Client: The target is large ribosomal subunit protein uL29 from a Planctomycetota bacterium.

Its sequence: MTFDALRGQPEKELQAKQNQLAQENFKAQFTTEAMTPQRGTEIRNRRRELARIRTVLEGRKALERAKAEEQTIEGKLKLLGKPHEGDQAQKRSRTKLKNRLSQVKRTIRELDALSKGK

The starting minibinder: SKKKEQLEQAKQEAEEDEKDLQVLIKILKIILKTNPSKSEKKKVKENLKSFEDDLQQNKKKMKQINKLLKAQ

Predicted complex (target, then binder):
Amino acid sequence: MTFDALRGQPEKELQAKQNQLAQENFKAQFTTEAMTPQRGTEIRNRRRELARIRTVLEGRKALERAKAEEQTIEGKLKLLGKPHEGDQAQKRSRTKLKNRLSQVKRTIRELDALSKGK
Amino acid sequence: SKKKEQLEQAKQEAEEDEKDLQVLIKILKIILKTNPSKSEKKKVKENLKSFEDDLQQNKKKMKQINKLLKAQ
Repeated sequence: MTFDALRGQPEKELQAKQNQLAQENFKAQFTTEAMTPQRGTEIRNRRRELARIRTVLEGRKALERAKAEEQTIEGKLKLLGKPHEGDQAQKRSRTKLKNRLSQVKRTIRELDALSKGK
Repeated sequence: SKKKEQLEQAKQEAEEDEKDLQVLIKILKIILKTNPSKSEKKKVKENLKSFEDDLQQNKKKMKQINKLLKAQ
């Protein structure tokens, strides 16, 4: 399966394929048959596929965490409202949140672009 | 010739693999910037090393293919 096709799969199907490939590699490790170059290649290819699937799933999880953090920061900024004159602690808190929000928005853009085969 | 055609196909496949590996490495590096849990961080780093090793092997393979194509 190409990497572009892999990125388009629903999470449930990716998890099922992950479990299938992991079971096949586990089973292959307990065989008493002699290791051949073909068997070694098959095991290595399954490990590569597993790592690709895991990376896609972890990327989706990280994207969702970043989206949740974005909403949390936006909510905190809304609650802080406009800075009151002379309240330097509030100003520092707002600046820190705005800087983090900018970083989180960049992370969302990068992960979203990589998920769609930019 | 059929041998040259097979080498060019192998080169194209290696170029596609390089592109895929570069995207996978980018994803993993971005995940590390999101401060994952200790358990996730360990798994992400293991995958990153594996893909970087694969990228190195792929570069060696492309060098060998180019050598053989030049000899055609």

Consultant: All structures and verdicts on binding here are computed, and none has been checked by experiment.

Client: The first candidate is N47Y, in the binder's second helix, where N47 only grazes target A51, R54 and T55. What happens?

Consultant: The calculation sees little difference, so the starting design stays. The tyrosine rests against A51 and R54, apparently gaining nothing from that contact.

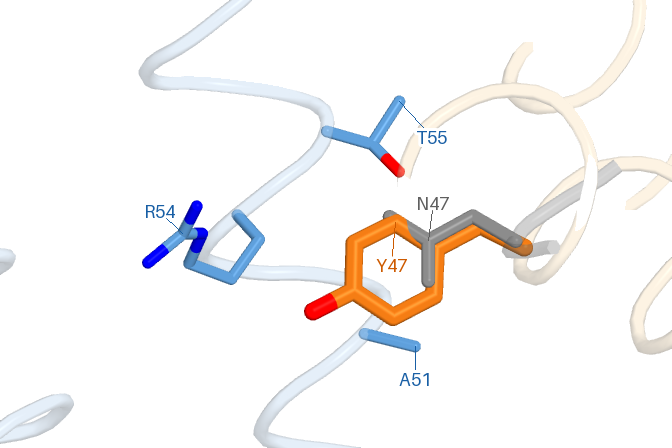
N47Y beside target A51, R54 and T55, with the old side chain gray, the new one orange and target residues blue. In every panel, a dashed line is a polar contact in that particular model; some don't hold up in repeat predictions, and the text doesn't count them.

Client: What about L24W with E40Y? In the binder's first helix, L24 touches target F3, R52 and T55. In the second, E40 forms a salt bridge with target R65 but lies near the like-charged E58.

Consultant: The pair is expected to hurt and is dropped. W24 additionally reaches target L6 and V56, while Y40 leans on E58 and loses the bridge. The lost charge pair or the tryptophan's bulk could be responsible; this candidate cannot separate them.

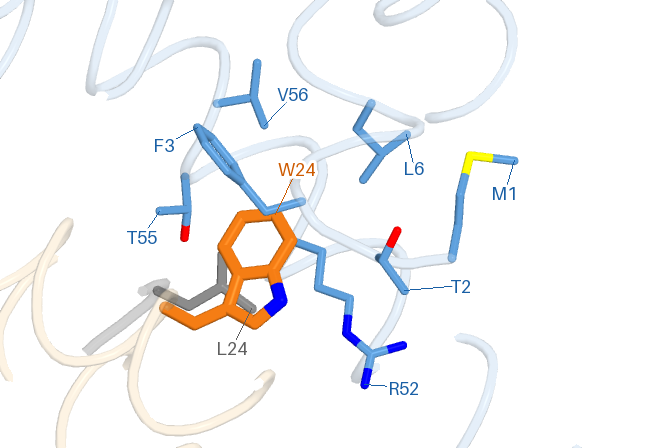
L24W among target F3, L6, R52, T55 and V56.

Client: Next is V23L, in the first helix, where the valine contacts target F3.

Consultant: This is favored by the calculation and becomes the best design so far. Leucine still meets F3, binder I27 now does too, and binder D20 gains a hydrogen bond to the F3 backbone. The longer side chain probably helps seat the helix around that aromatic ring.

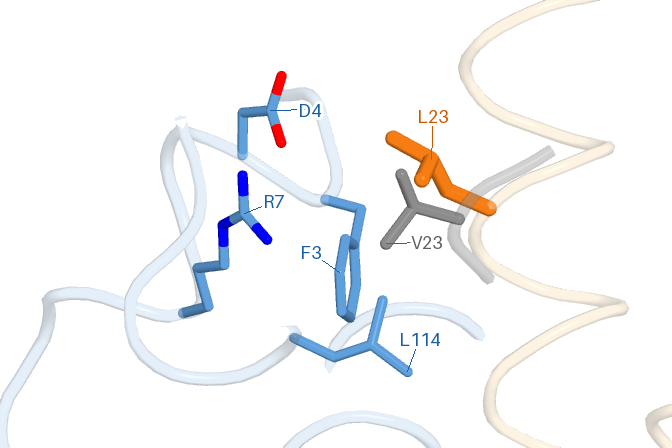
V23L with target F3, D4, R7 and L114.

Client: And N47H? With L23 in place, binder N47 hydrogen-bonds to target T55.

Consultant: It is predicted to impair binding, so N47 stays. Histidine touches target A51 and R54 but gives up the hydrogen bond. That loss may be the cost, since the harmless tyrosine edit had no such bond to break.

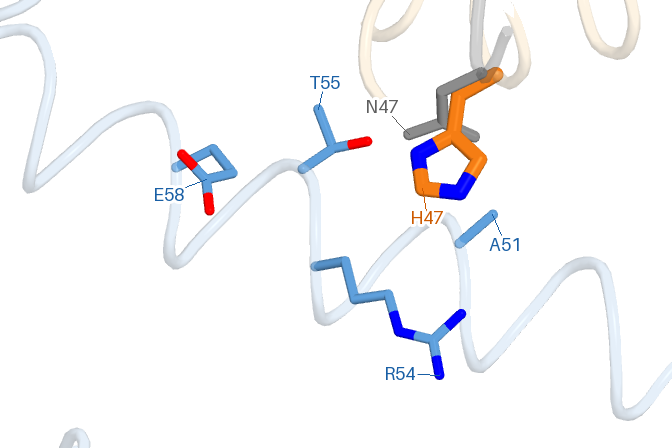
N47H near target A51, R54, T55 and E58.

Client: How does N35R fare? N35, in the binder's loop, just brushes target R65, E69 and R100.

Consultant: It comes out about level and is not kept. The arginine lies against R100, where repulsion between positive charges may cancel the added contact.

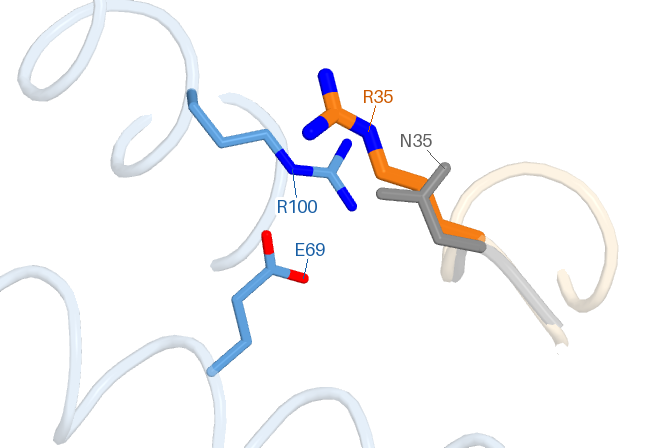
N35R with target E69 and R100.

Client: Then K33L, late in the first helix. K33 has a salt bridge to target E110 and a backbone hydrogen bond to target R100.

Consultant: Predicted binding hardly moves, and K33 remains. Leucine keeps the backbone bond and forfeits the bridge, suggesting that this charge pair contributes little.

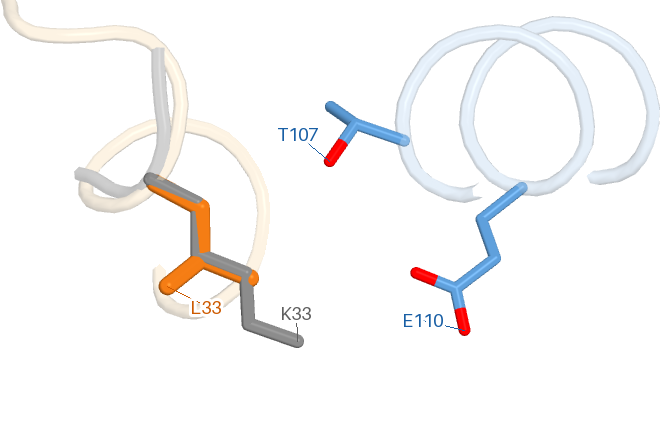
K33L near target T107 and E110.

Client: What about E40R, replacing the glutamate that pairs with target R65?

Consultant: That candidate is inferior by the score and is discarded. R40 puts a positive charge beside R65. Binder T34 also loses its contacts with target A62 and R65, and binder K33 its bond to R100, so repulsion plausibly loosens this end of the interface.

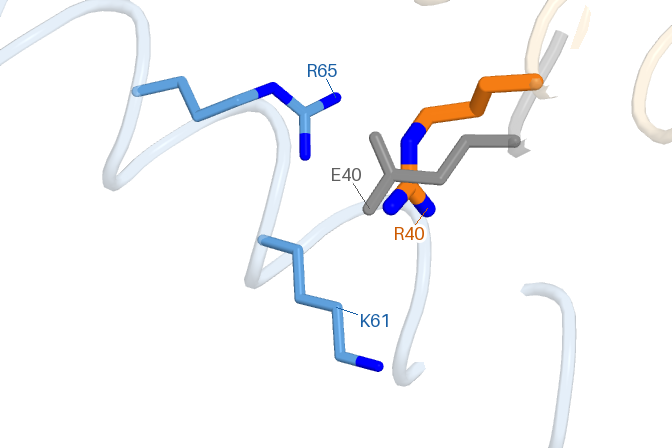
E40R facing target K61 and R65.

Client: Now L24F. The leucine sits against target F3, R52 and T55.

Consultant: This edit is predicted to improve binding and joins L23 in the best design so far. Phenylalanine retains all three contacts and adds target T2 and L6. Its ring likely fills this largely nonpolar patch more completely than leucine does.

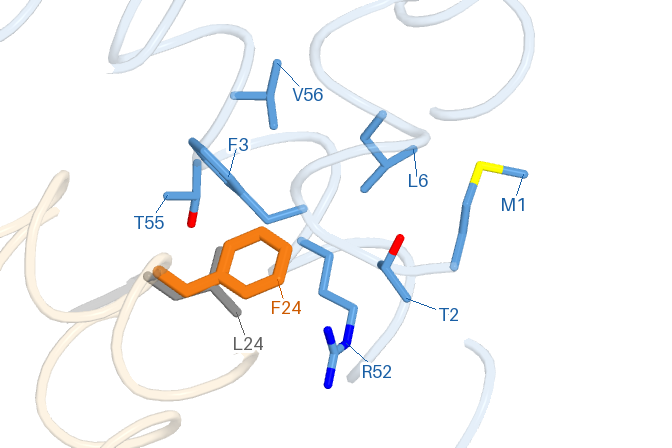
L24F among target T2, F3, L6, R52 and T55.

Client: And D17E? D17, in the first helix, has no lasting contact with the target.

Consultant: The calculation is indifferent, so D17 stays. The longer glutamate forms a salt bridge with target R52, but binder D20 already pairs with that arginine, which may leave little to gain.

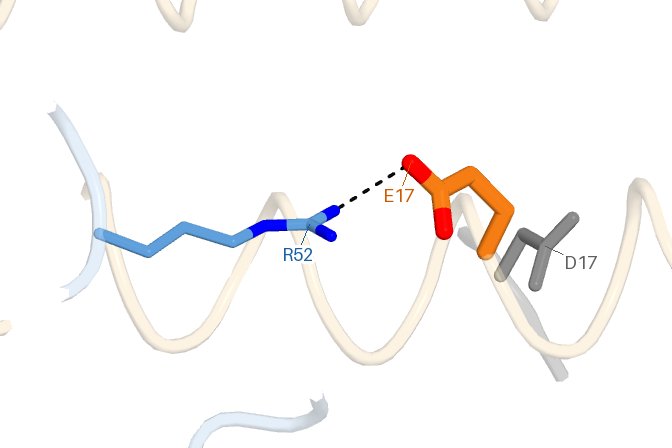
D17E with target R52.

Client: Suppose I30L and N35R come together. I30, in the first helix, touches target E110 and L111, while N35 skims R65, E69 and R100.

Consultant: The result is roughly a tie, and neither is adopted here. L30 has the same partners as isoleucine. R35 bridges to E69 but still sits by the positive R100, and binder K33 loses its bridge to E110. These changes may offset one another.

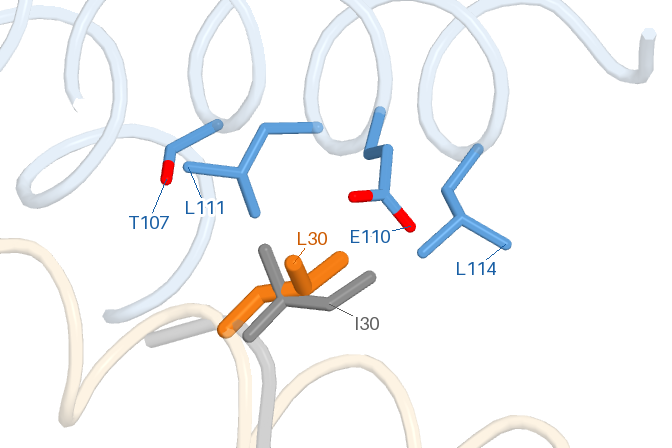
I30L beside target T107, E110, L111 and L114.

Client: What does K43R do? K43, in the second helix, makes no consistent target contact.

Consultant: It is expected neither to help nor to hurt, and is left out. Arginine makes only glancing contact with target E58, probably too little to matter.

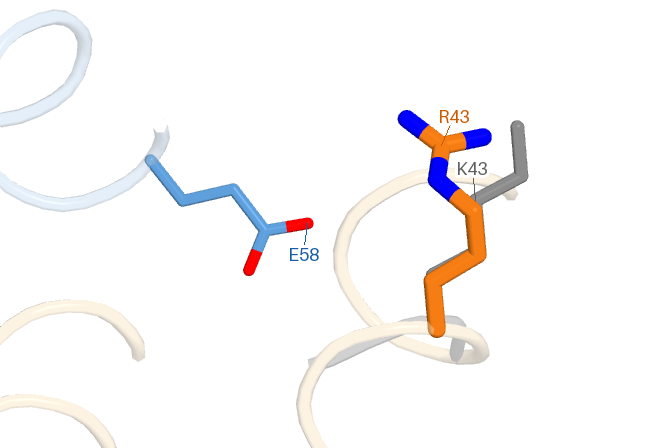
K43R near target E58.

Client: Next, I27M with I30L. In the first helix, I27 meets target F3, G59 and L114, and I30 meets E110 and L111.

Consultant: Together they are superior by the score, and both enter the best design so far. M27 keeps those contacts and adds target T55, while L30 keeps the same partners. Flexible methionine may fit better between the target's helices. The earlier tie involving I30L points toward M27, but neither edit appears alone, so the credit belongs to the pair.

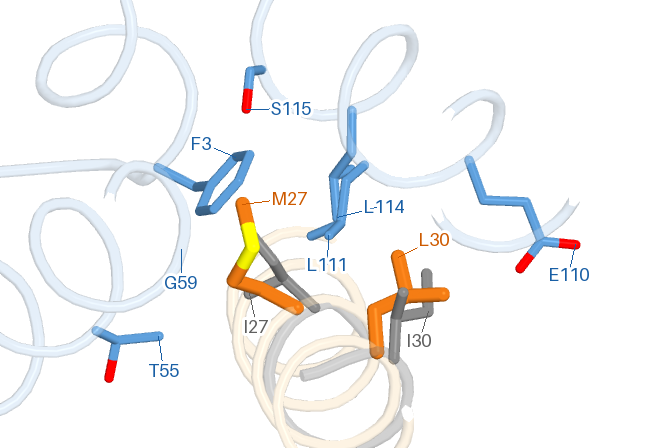
I27M and I30L with target F3, T55, G59, E110, L111 and L114.

Client: How about D54E, in the second helix? D54 forms a salt bridge with target R48.

Consultant: No real change is predicted, and D54 is retained. Glutamate bridges to both R48 and R52. Either acid seems to suit this positive patch, with no evident reward for a further bridge.

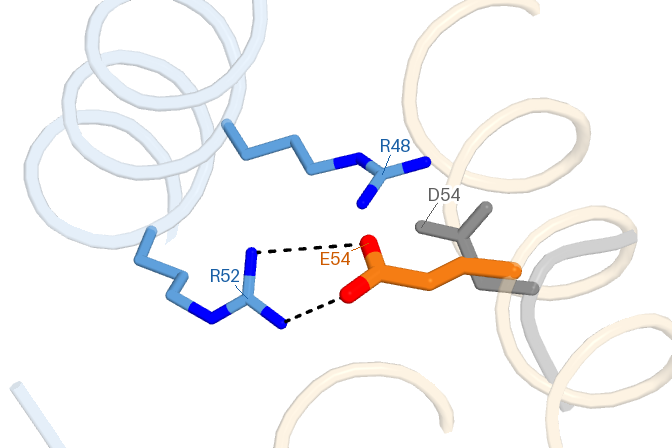
D54E with target R48 and R52.

Client: And L30M, where the leucine lies against target E110 and L111?

Consultant: The two score about equally, so L30 stays. Methionine also reaches target T107, but the position appears content with various medium-sized hydrophobic side chains.

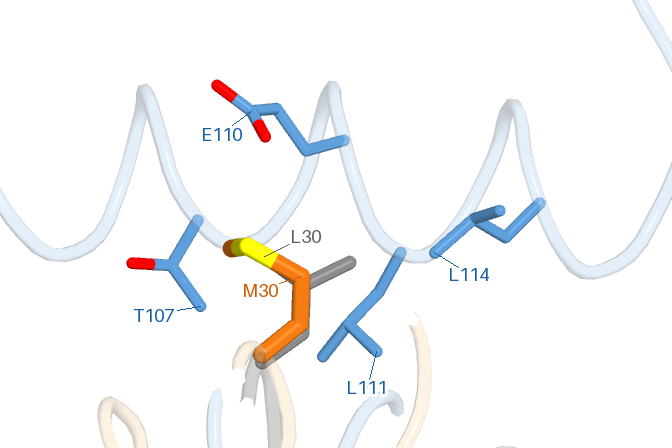
L30M beside target T107, E110, L111 and L114.

Client: What about F24K? The phenylalanine contacts target T2, F3, L6, R52 and T55.

Consultant: It is strongly disfavored by the calculation, and F24 stays. Lysine touches only target A51 and T55. Binder M27 also loses F3, and binder D20 loses T2 and its bond to the F3 backbone. Replacing the ring with a positive charge near R52 probably undoes the hydrophobic cluster around F3.

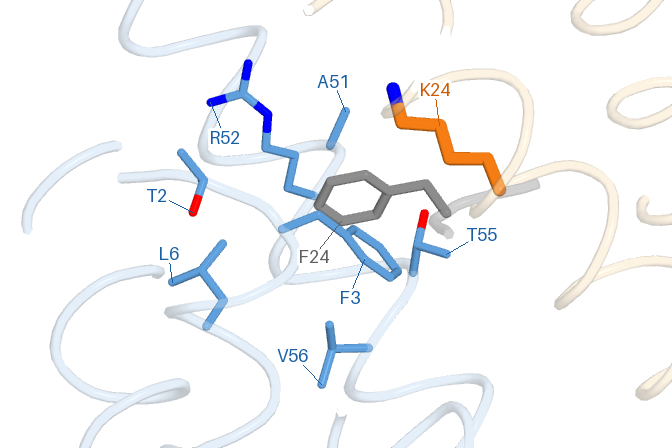
F24K among target T2, F3, L6, A51, R52 and T55.

Client: Then K26V, in the first helix, where the lysine rests on target L114.

Consultant: The prediction is essentially unchanged, and K26 remains. Valine touches L114 too, so a little nonpolar surface, which lysine's carbon chain also supplies, may be enough.

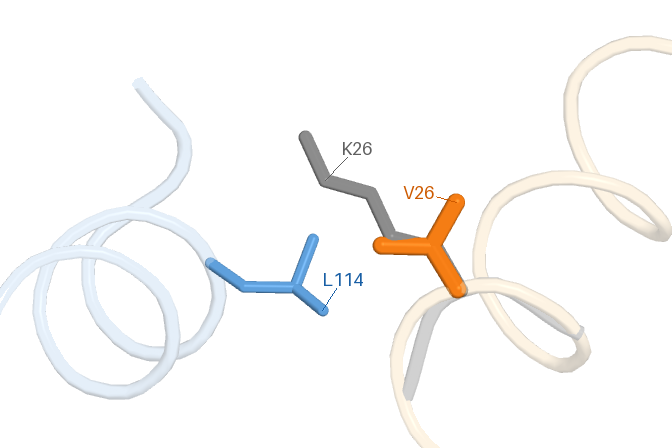
K26V next to target L114.

Client: And K33L on the present design? Here K33 has only its backbone hydrogen bond to target R100.

Consultant: It is again neutral by the score and is not carried forward. Leucine preserves the bond, as makes sense for an interaction that uses the main chain.

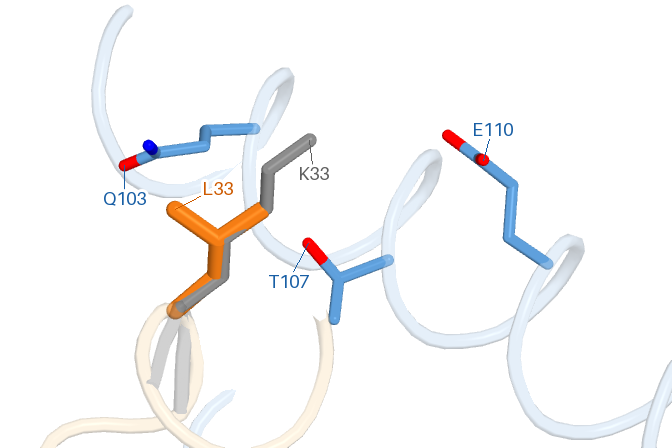
K33L near target Q103, T107 and E110.

Client: Which design is best overall?

Consultant: The one carrying V23L, L24F, I27M and I30L. It is far superior to the start by the score, and its interface is predicted with confidence.

Its sequence: SKKKEQLEQAKQEAEEDEKDLQLFIKMLKLILKTNPSKSEKKKVKENLKSFEDDLQQNKKKMKQINKLLKAQ

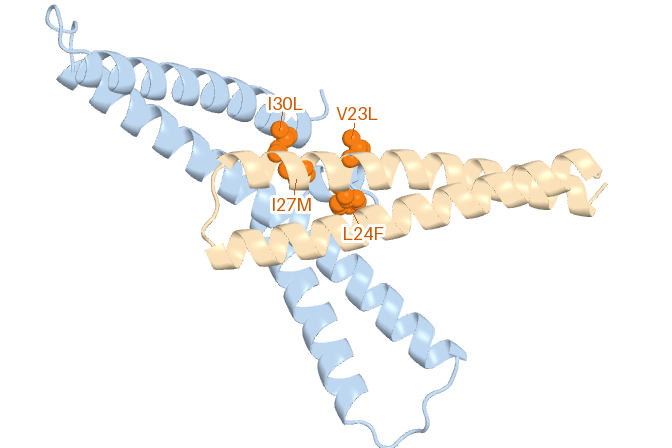
The final complex, with the target pale blue, the binder pale orange and side chains that differ from the start as orange spheres.

Client: So what does this target want from a binder?

Consultant: The predictions favor a hydrophobic face on the binder's first helix, centered on target F3. Binder position 23 prefers leucine to valine, and 24 prefers phenylalanine, which spans target T2, F3, L6, R52 and T55. Methionine at 27 with leucine at 30 extends that face toward target L111 and L114, though 30 accepts methionine too. Binder L28, I31 and F51 add nonpolar contacts along the target helix from A51 to A62, but no edit tests them.

Around this core, the model pairs acids with arginines: binder D20 with target R52, E40 with R65, and either acid at 54 with R48. Binder D20, T34 and N47 supply hydrogen bonds to the target's F3 backbone, R65 and T55, respectively.

The calculation argues against lysine at binder position 24 above all, and also against arginine at 40, histidine at 47, and the combination of W24 and Y40. The edits at binder positions 17, 26, 33, 35 and 43 change little, so the predicted gains lie in fitting the hydrophobic core more than in adding salt bridges around its edge.